# Side-chain swaps in an antibody Fv against cholera enterotoxin subunit B

Target, cholera enterotoxin subunit B: MIKLKFGVFFTVLLSSAYAHGTPQNITDLCAEYHNTQIYTLNDKIFSYTESLAGKREMAIITFKNGAIFQVEVPGSQHIDSQKKAIERMKDTLRIAYLTEAKVEKLCVWNNKTPHAIAAISMAN

Starting Fv: VH: QVQLVQSGAEVKKPGASVKVSCKAFGYTFDFHTVHWVRQAPGQGLEWVGWIIILNGYTNYAQKFQGRVTMTRDTSISTAYMELSRLRSDDTAVYYCARAGGWDLEQLIWGQGTMVTVSS VL: DIQMTQSPSSVSASVGDRVTIACRASESVSNWLNWYQQRPGKAPQLLIYAASKLKSGVPSRFSGSGSGTDFTLTINSLQPEDFATYYCQQGYGGHGTFGGGTKLEIK

The two are predicted to dock like this:
């Protein structure tokens, strides 16, 4: 988890391709990984949906502009620290939704459908 | 074999309503947004609105507010667009399109449905 | 709604030419700008999303640039299949407004 001075910065980017040195912002962090891209939202989460029983344990968020993102279901390809980070990300998104926090940017894995959240920044 | 299959052509009189269906195949319907776009003969593309399948939330172009309703039935993987109080300038091909909101790498179009409004 | 203005409304060109199409938004749309190609009687096909990202399978002779209010689609070395109508579309304001279209015709 990487924090910025003026924002809350939470991430699940726990891969072997981790950056050389500490990134200064979410955009630089995101650029260090393959299959990622930045979305600039500058808006609060419009809806948060979490599915458990009879389905994959995933979270889906939406924005008023129609954008839709997932938090991946933990799988066998994830190590324990990544699984914990995924659960922390869901906690972060629930809090951001309930507090109507302004999401500045998302870093997403663009090889997933919907695009999967890898990092979030929030700022007023 | 991801595809969207739309209902057949419709001929309607002014003042009637039309309901176009869009059935999804080969992907998880619930996790996407469906857009509706129309094109009158010889004219450009006009965005009608979208529906977030998972929660049913909609957003319509201001021009269609009060005349259009977008719905879905997740049990049969089908999205619907209903346009009421039809007039002759509603004559167009109506397309549905799948997207993850504005995640357009995953964009798939239906084949289009011709709606003709004539007296 | 954000207004999208395309120019030119039509352009004549020859196979092998380079063509540039402009799209202007009435207010900033950041990089939430898409480009579509439509051939007569067919559904539109996405070429470019997020202003500059090529959809998978689109030839590299297509490129997009710009951010904010001014955007450009460039087609290098036109091929016979490129003669079609091109549309920009913004998605920033939650309403997906299209430009008026640019018809690319064979000279």
């Amino acid at each position: 988890m990487i924090k910025l001075k003026f924002g809350v910065f939470f991430t699940v980017l726990l891969s072997s391709a981790y950056a050389h040195g500490t990134p200064q912002n979410i955009t630089d962090l995101c650029a260090e990984y393959h299959n990622t891209q930045i979305y600039t939202l500058n808006d609060k989460i419009f809806s948060y949906t979490e599915s458990l029983a009879g389905k994959r344990e995933m979270a889906i968020i939406t924005f008023k502009n129609g954008a839709i993102f997932q938090v991946e279901v933990p799988g066998s390809q994830h190590i324990d620290s990544q699984k914990k980070a995924i659960e922390r990300m869901k906690d972060t998104l629930r809090i951001a939704y309930l507090t109507e926090a302004k999401v500045e940017k998302l870093c997403v894995w663009n090889n997933k459908t919907p695009h999967a959240i890898a990092a979030i920044s929030m700022a007023n | 074999q991801v595809q969207l299959v739309q209902s057949g052509a419709e001929v309607k009189k002014p003042g009637a309503s039309v309901k176009v269906s869009c059935k999804a195949f080969g992907y998880t319907f619930d996790f996407h947004t469906v857009h509706w776009v129309r094109q009158a003969p010889g004219q450009g593309l006009e965005w009608v609105g979208w529906i977030i399948i998972l929660n049913g939330y909609t957003n319509y172009a201001q021009k269609f507010q009060g005349r259009v309703t977008m719905t879905r039935d997740t049990s049969i993987s089908t999205a619907y667009m209903e346009l009421s109080r039809l007039r002759s300038d509603d004559t167009a091909v109506y397309y549905c399109a799948r997207a993850g909101g504005w995640d357009l790498e995953q964009l798939i179009w239906g084949q289009g449905t011709m709606v003709t409004v004539s007296s | 709604d954000i207004q999208m203005t395309q120019s030119p409304s039509s352009v004549s060109a020859s196979v092998g030419d380079r063509v540039t199409i402009a799209c202007r938004a009435s207010e900033s749309v950041s990089n939430w700008l898409n480009w579509y190609q439509q051939r007569p009687g067919k559904a539109p096909q996405l070429l470019i999303y997020a202003a500059s990202k090529l959809k998978s399978g689109v030839p590299s002779r297509f490129s997009g640039s710009g951010s904010g209010t001014d955007f450009t689609l460039t087609i290098n070395s036109l091929q016979p299949e490129d003669f079609a109508t091109y549309y920009c579309q913004q998605g920033y304001g939650g309403h997906g407004t299209f430009g008026g279209g640019t018809k690319l015709e064979i000279k």

The site spans several strands and their adjoining loops. It offers nonpolar surface at Tyr39, Phe46, Met58 and Ile60, and hydrogen-bonding groups along Thr40 to Asn42 and Lys64 to Gly66.

Binder residues carry H: or L: for the heavy or light chain, and target residues have no prefix. Numbering is sequential along each chain. All structures and binding outcomes here are computer predictions, not measurements.

## Step 1: H:Leu54Ile, H:Tyr57Asn, H:Asp103Glu

The swaps are H:leucine 54 to isoleucine, H:tyrosine 57 to asparagine and H:aspartate 103 to glutamate. The leucine rests on Thr49 and Ile60, the tyrosine on Phe46 and Ser47, and the aspartate hydrogen-bonds to His115.

This variant should bind less avidly than the start, which is retained. Its placement is uncertain, though lost cover over Phe46 may contribute.

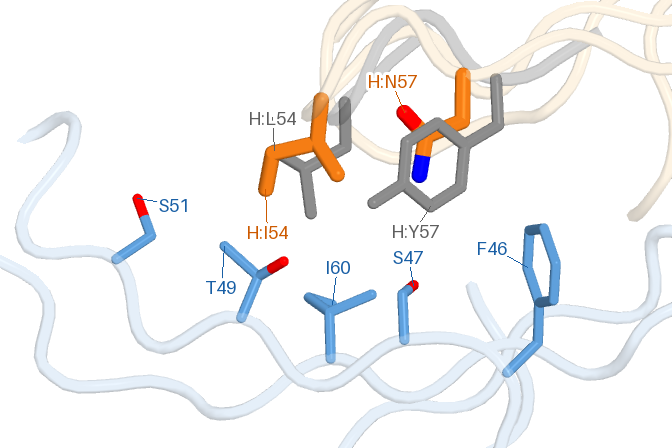
H:Leu54Ile and H:Tyr57Asn near Phe46, Thr49 and Ile60, with old side chains gray, new ones orange and target residues blue. Here and below, any dashes link polar atoms that lie close in one sampled model; the text goes by what most predictions agree on, which may be fewer bonds.

## Step 2: H:Tyr57Leu, L:Ser30His

H:tyrosine 57 to leucine, over Phe46 and Ser47, accompanies L:serine 30 to histidine, at a position without lasting contact.

Predicted binding is superior, and both swaps carry forward. H:Leu57 still meets Phe46, while L:His30 and L:Trp32 now reach Thr40. The added packing may help, but neither swap is tested alone.

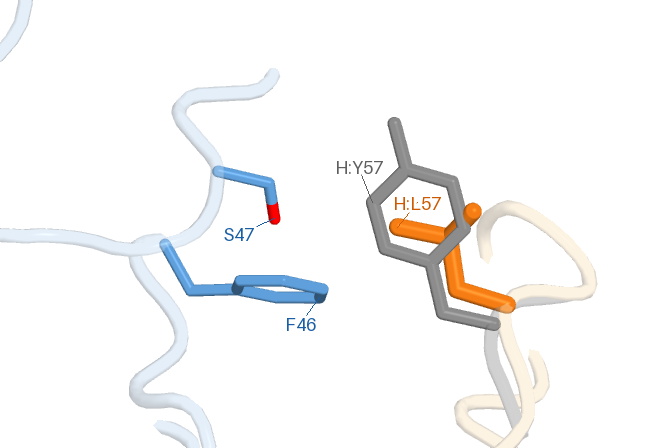
H:Tyr57Leu beside Phe46 and Ser47.

## Step 3: H:His32Gln, H:Trp50Glu, H:Asp103Val

This step changes H:histidine 32 to glutamine, H:tryptophan 50 to glutamate and H:aspartate 103 to valine. The histidine touches Thr113, the tryptophan covers Lys64 to Gly66, and the aspartate here hydrogen-bonds to Tyr39.

The modelled Fv now binds far less readily, and the swaps are dropped. No reliable arrangement emerges; losing the broad indole ring is one plausible cause.

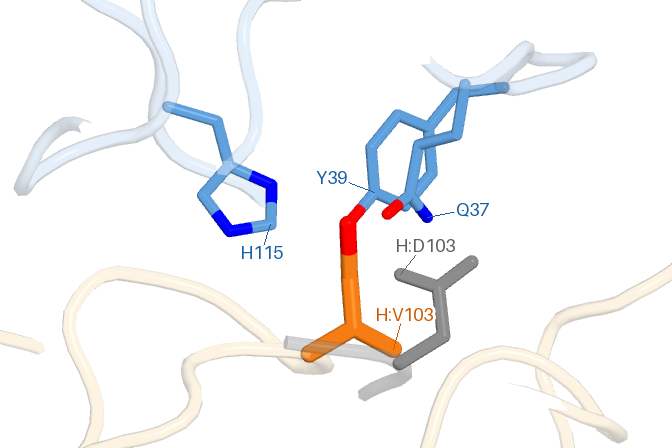
H:Asp103Val with Gln37, Tyr39 and His115.

## Step 4: H:Trp50Pro, H:Asn59Asp

H:tryptophan 50 to proline replaces the same ring, and H:asparagine 59 to aspartate alters a residue that grazes Lys64.

Predicted affinity falls sharply, so neither is kept. The complex cannot be modelled with confidence. Both variants lacking H:Trp50 fare badly, which suggests that the ring matters without isolating it.

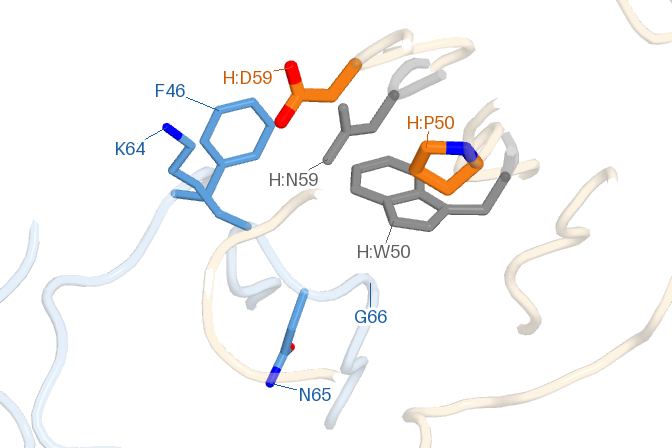
H:Trp50Pro and H:Asn59Asp near Phe46 and Lys64 to Gly66.

## Step 5: L:His30Ser, L:Tyr92Gly

L:histidine 30 to serine is paired with L:tyrosine 92 to glycine. The histidine lies against Thr40, and the tyrosine hydrogen-bonds to the Leu41 backbone.

This variant should bind less avidly than the best design so far and is set aside. The serine only brushes Thr40, the glycine only brushes Asn65, and L:Trp32 loses Asn65 and Ala67. The smaller residues probably loosen the light chain's fit.

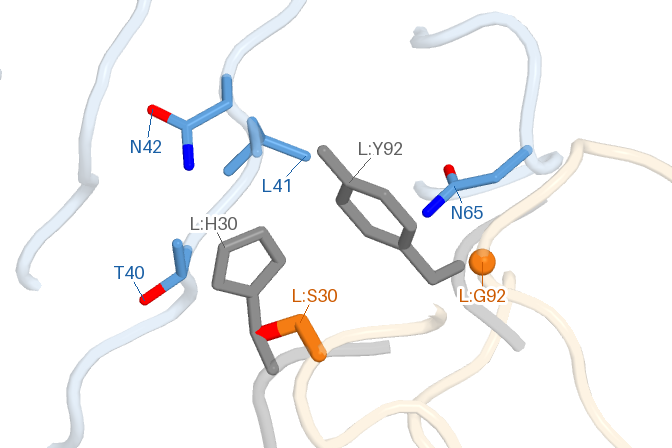
L:Tyr92Gly and L:His30Ser near Thr40, Leu41 and Asn65.

## Step 6: H:Trp102Ile, L:Lys55Arg

H:tryptophan 102 to isoleucine replaces a hydrogen-bond partner of the Asn65 backbone. L:lysine 55 to arginine changes a residue with no stable contact.

Computed binding is about the same, and neither swap is adopted. H:Ile102 settles against Tyr39 and Phe69, and H:Ile52 gains Phe46, perhaps offsetting the lost bond. L:Arg55 remains unengaged.

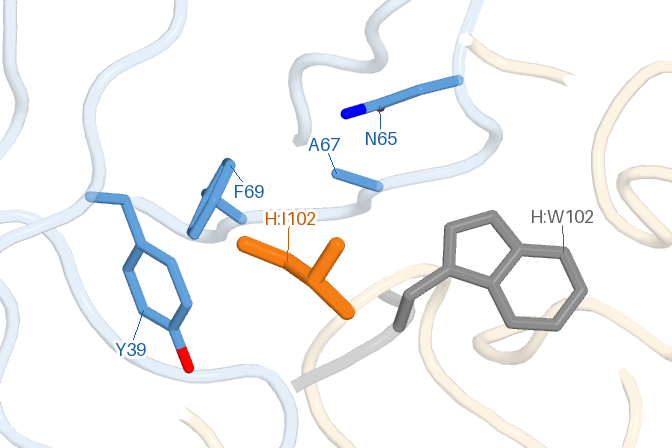
H:Trp102Ile among Tyr39, Asn65, Ala67 and Phe69.

## Step 7: H:Ile52Leu, H:Gly100Ser, L:Tyr49Leu

The swaps are H:isoleucine 52 to leucine, H:glycine 100 to serine and, in the framework, L:tyrosine 49 to leucine. The isoleucine sits on Thr62, the glycine skims Ile68, and the tyrosine skims Gln37 and Asn110.

The Fv is now predicted to bind less readily, and the set is discarded. H:Leu52 adds Gly66 and Ile68, and H:Ser100 meets Pro114, but L:Trp32 leaves Thr40. These mixed changes identify no clear cause.

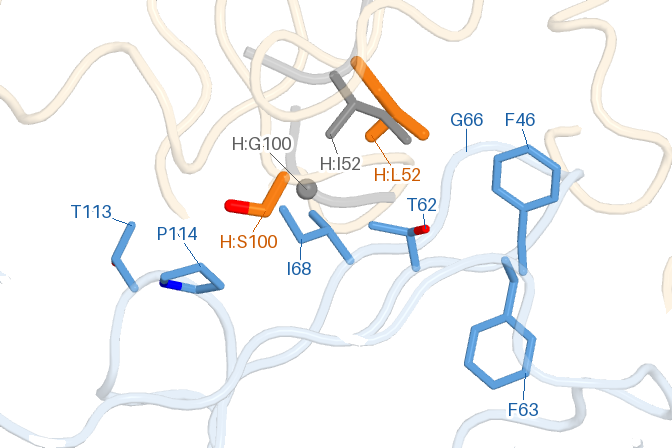
H:Ile52Leu and H:Gly100Ser near Thr62, Gly66, Ile68 and Pro114.

## Step 8: L:Tyr92Gly

L:tyrosine 92 to glycine, alone this time, removes the CDR-L3 side chain at the Leu41 backbone.

Expected affinity falls steeply, so the tyrosine stays. Although the variant has no dependable placement, the loss belongs to this swap, probably through the missing hydrogen bond or a more flexible loop. The contacts do not explain why step 5 suffers less.

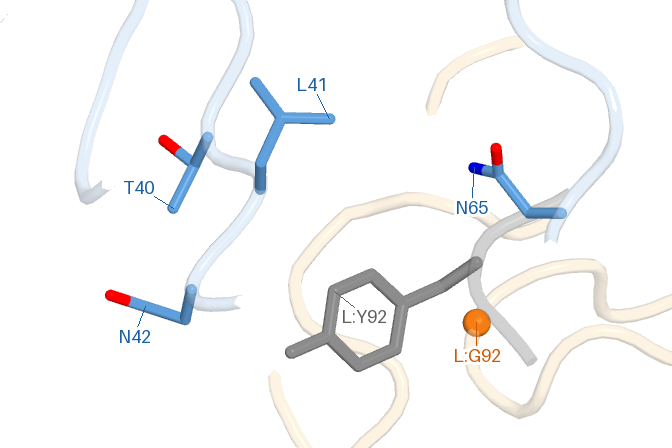
L:Tyr92Gly beside Leu41, Asn42 and Asn65.

## Step 9: L:Gly94Arg

L:glycine 94 to arginine puts a long cation where CDR-L3 lightly touches Lys64 and Asn65.

The variant should bind about as avidly as the best design so far and is not retained. L:Arg94 lies near the like charge of Lys64, H:Trp50 replaces H:Trp102 in bonding to the Asn65 backbone, H:Ile52 gains Phe46, and L:Trp32 loses Thr40. These effects may cancel.

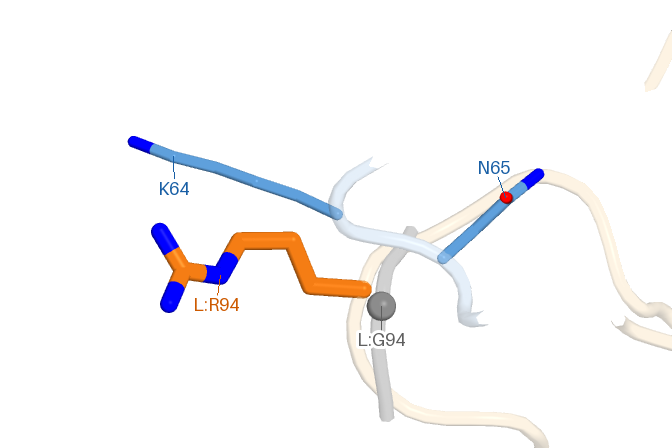
L:Gly94Arg beside Lys64 and Asn65.

## Step 10: H:Gly100Thr, H:Trp102Val, L:Tyr92Gly

H:glycine 100 to threonine, next to Ile68, joins H:tryptophan 102 to valine and L:tyrosine 92 to glycine. The two aromatics bond to the backbones of Asn65 and Leu41, respectively.

Predicted binding is far inferior, and nothing carries forward. Both bonds disappear, although H:Val102 meets Tyr39 and new bonds form elsewhere. Given step 8, losing the tyrosine could suffice.

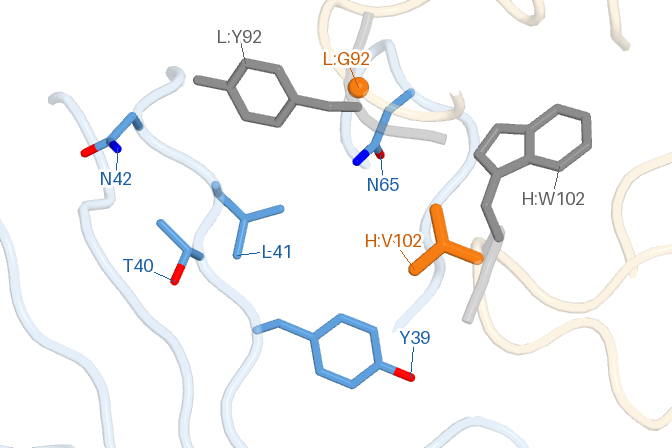
H:Trp102Val and L:Tyr92Gly near Tyr39, Leu41 and Asn65.

## Step 11: L:Gly94Asn

L:glycine 94 to asparagine brings a neutral amide to the glancing contact with Lys64 and Asn65.

The modelled Fv binds much as before, and glycine stays. L:Asn94 leans on Lys64 while L:Trp32 loses Thr40, apparently an even trade.

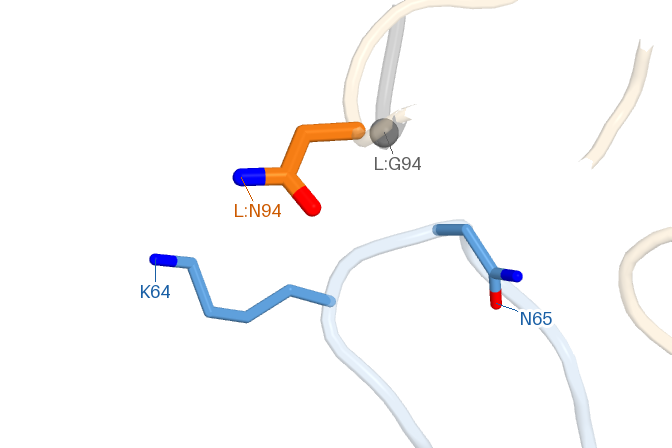
L:Gly94Asn beside Lys64 and Asn65.

## Step 12: H:Gly100Lys, L:Tyr49Phe

H:glycine 100 to lysine comes with L:tyrosine 49 to phenylalanine. The glycine makes faint contact with Ile68, the tyrosine with Gln37 and Asn110.

Computed affinity falls, and both are dropped. H:Lys100 reaches Thr113 and Pro114, while L:Phe49 holds no contact. Every variant replacing H:Gly100 fares worse, so CDR-H3 may prefer glycine there, though other swaps always come along.

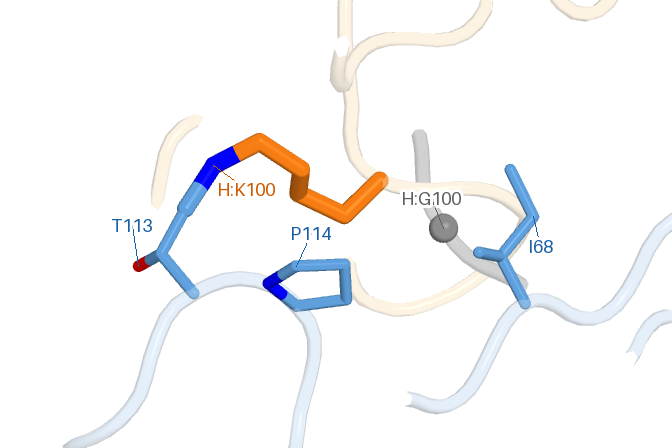
H:Gly100Lys with Ile68, Thr113 and Pro114.

## Step 13: H:Leu54Phe, H:Leu104Glu, L:His30Thr

The swaps are H:leucine 54 to phenylalanine, H:leucine 104 to glutamate and L:histidine 30 to threonine. H:Leu54 touches Thr49 and Ile60, H:Leu104 has no regular partner, and L:His30 touches Thr40.

This variant should bind more avidly and becomes the best design so far. H:Phe54 and L:Thr30 keep those partners, and H:Glu104 hydrogen-bonds to His115. H:Phe31 gains Thr113, and H:Trp50 gains Phe46 and a bond to the Lys64 backbone. Fuller packing and new polar contacts may share the credit.

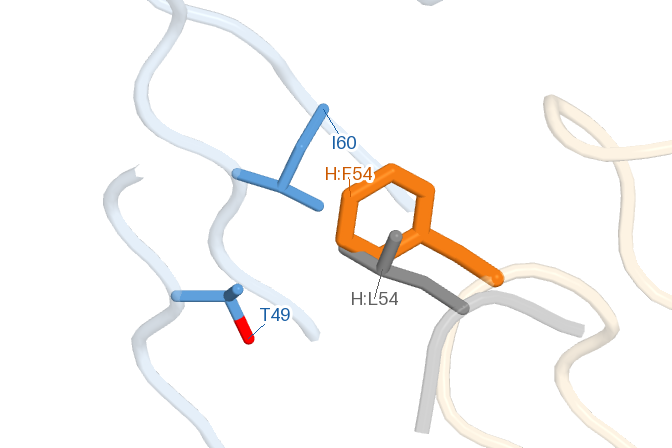
H:Leu54Phe against Thr49 and Ile60.

## Step 14: H:Asn55Asp, H:Asn59Thr, L:Tyr92His

This step changes H:asparagine 55 to aspartate, H:asparagine 59 to threonine and L:tyrosine 92 to histidine. The old residues hydrogen-bond to Ser47, the Lys64 backbone and the Leu41 backbone, respectively.

Predicted binding is far inferior, and all are rejected. The docking is too uncertain to read, but hydrogen bonds demand the right reach and donor groups, which the replacements may lack.

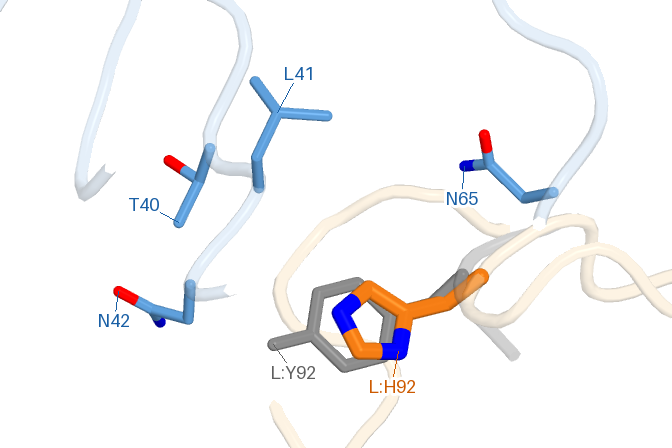
L:Tyr92His near Leu41 and Asn42, with the variant superimposed on the earlier design's pose.

## Step 15: L:Thr30Ile

L:threonine 30 to isoleucine makes the CDR-L1 residue on Thr40 larger and nonpolar.

The Fv is now expected to bind more readily, and the swap is kept. L:Ile30 retains Thr40 and extends to Asn42. Isoleucine preserves threonine's branched shape and probably buries more surface.

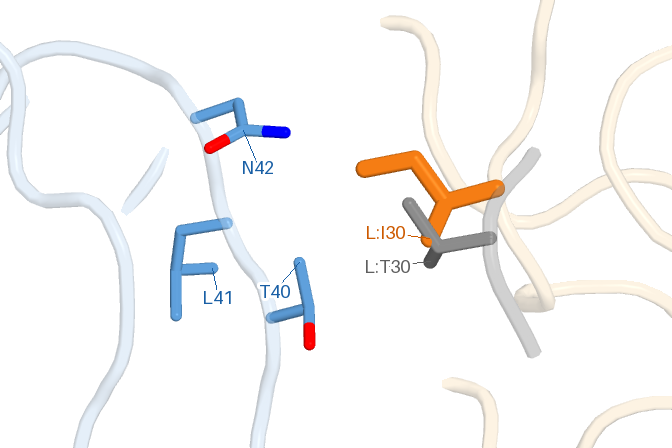
L:Thr30Ile along Thr40, Leu41 and Asn42.

## Step 16: H:Asp30Ala, H:Phe31Val

H:aspartate 30 to alanine and H:phenylalanine 31 to valine alter CDR-H1. The aspartate forms a salt bridge with Arg56, and the ring lies across Met58, Thr113 and Pro114.

Predicted affinity falls, and neither is kept. H:Ala30 makes no lasting contact and H:Val31 retains only Pro114, so lost charge pairing and lost packing may both contribute.

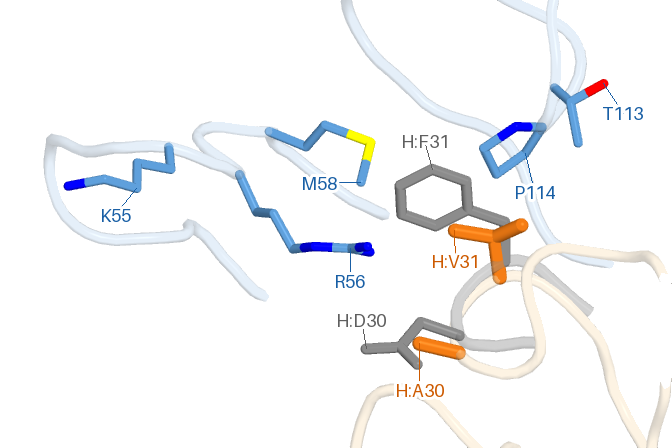
H:Phe31Val and H:Asp30Ala near Arg56, Met58, Thr113 and Pro114.

## What the target wants

The best design overall comes from step 15 and carries H:Phe54, H:Leu57, H:Glu104 and L:Ile30. It is predicted to bind far better than the start, through a confidently modelled interface.

Final Fv: VH: QVQLVQSGAEVKKPGASVKVSCKAFGYTFDFHTVHWVRQAPGQGLEWVGWIIIFNGLTNYAQKFQGRVTMTRDTSISTAYMELSRLRSDDTAVYYCARAGGWDEEQLIWGQGTMVTVSS VL: DIQMTQSPSSVSASVGDRVTIACRASESVINWLNWYQQRPGKAPQLLIYAASKLKSGVPSRFSGSGSGTDFTLTINSLQPEDFATYYCQQGYGGHGTFGGGTKLEIK

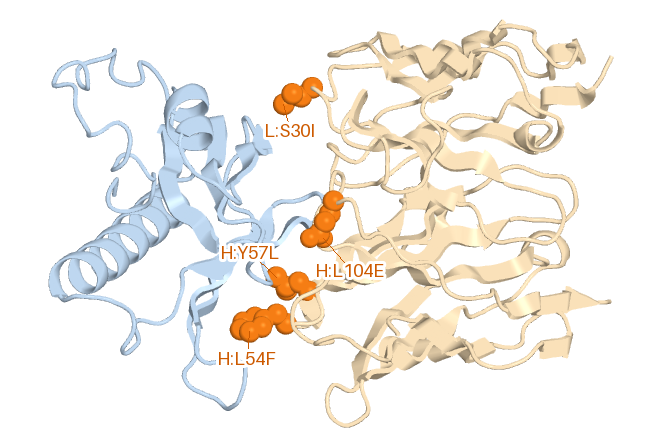
The final complex, with the target pale blue, the binder pale orange and side chains that differ from the start as orange spheres.

On the light chain, the predictions favor tyrosine at L:92, bonding to the backbone of Leu41 and Asn42, and a branched nonpolar residue at L:30. Single swaps support both. Nearby, L:Trp32 covers Tyr39, Leu41 and Ala67.

On the heavy chain, where the evidence comes from combined swaps, they favor aromatic rings at H:31, H:50 and H:54, leucine at H:57 against Phe46, an acid at H:30 facing Arg56, and asparagine at H:55 for Ser47. Glycine appears to suit H:100, whose backbone bonds to that of Ile68 in the final complex.

L:94 and H:102 tolerate some variation without predicted gain. The changes to avoid are stripping the rings from L:92, H:50 or H:31 and disturbing several hydrogen bonds at once.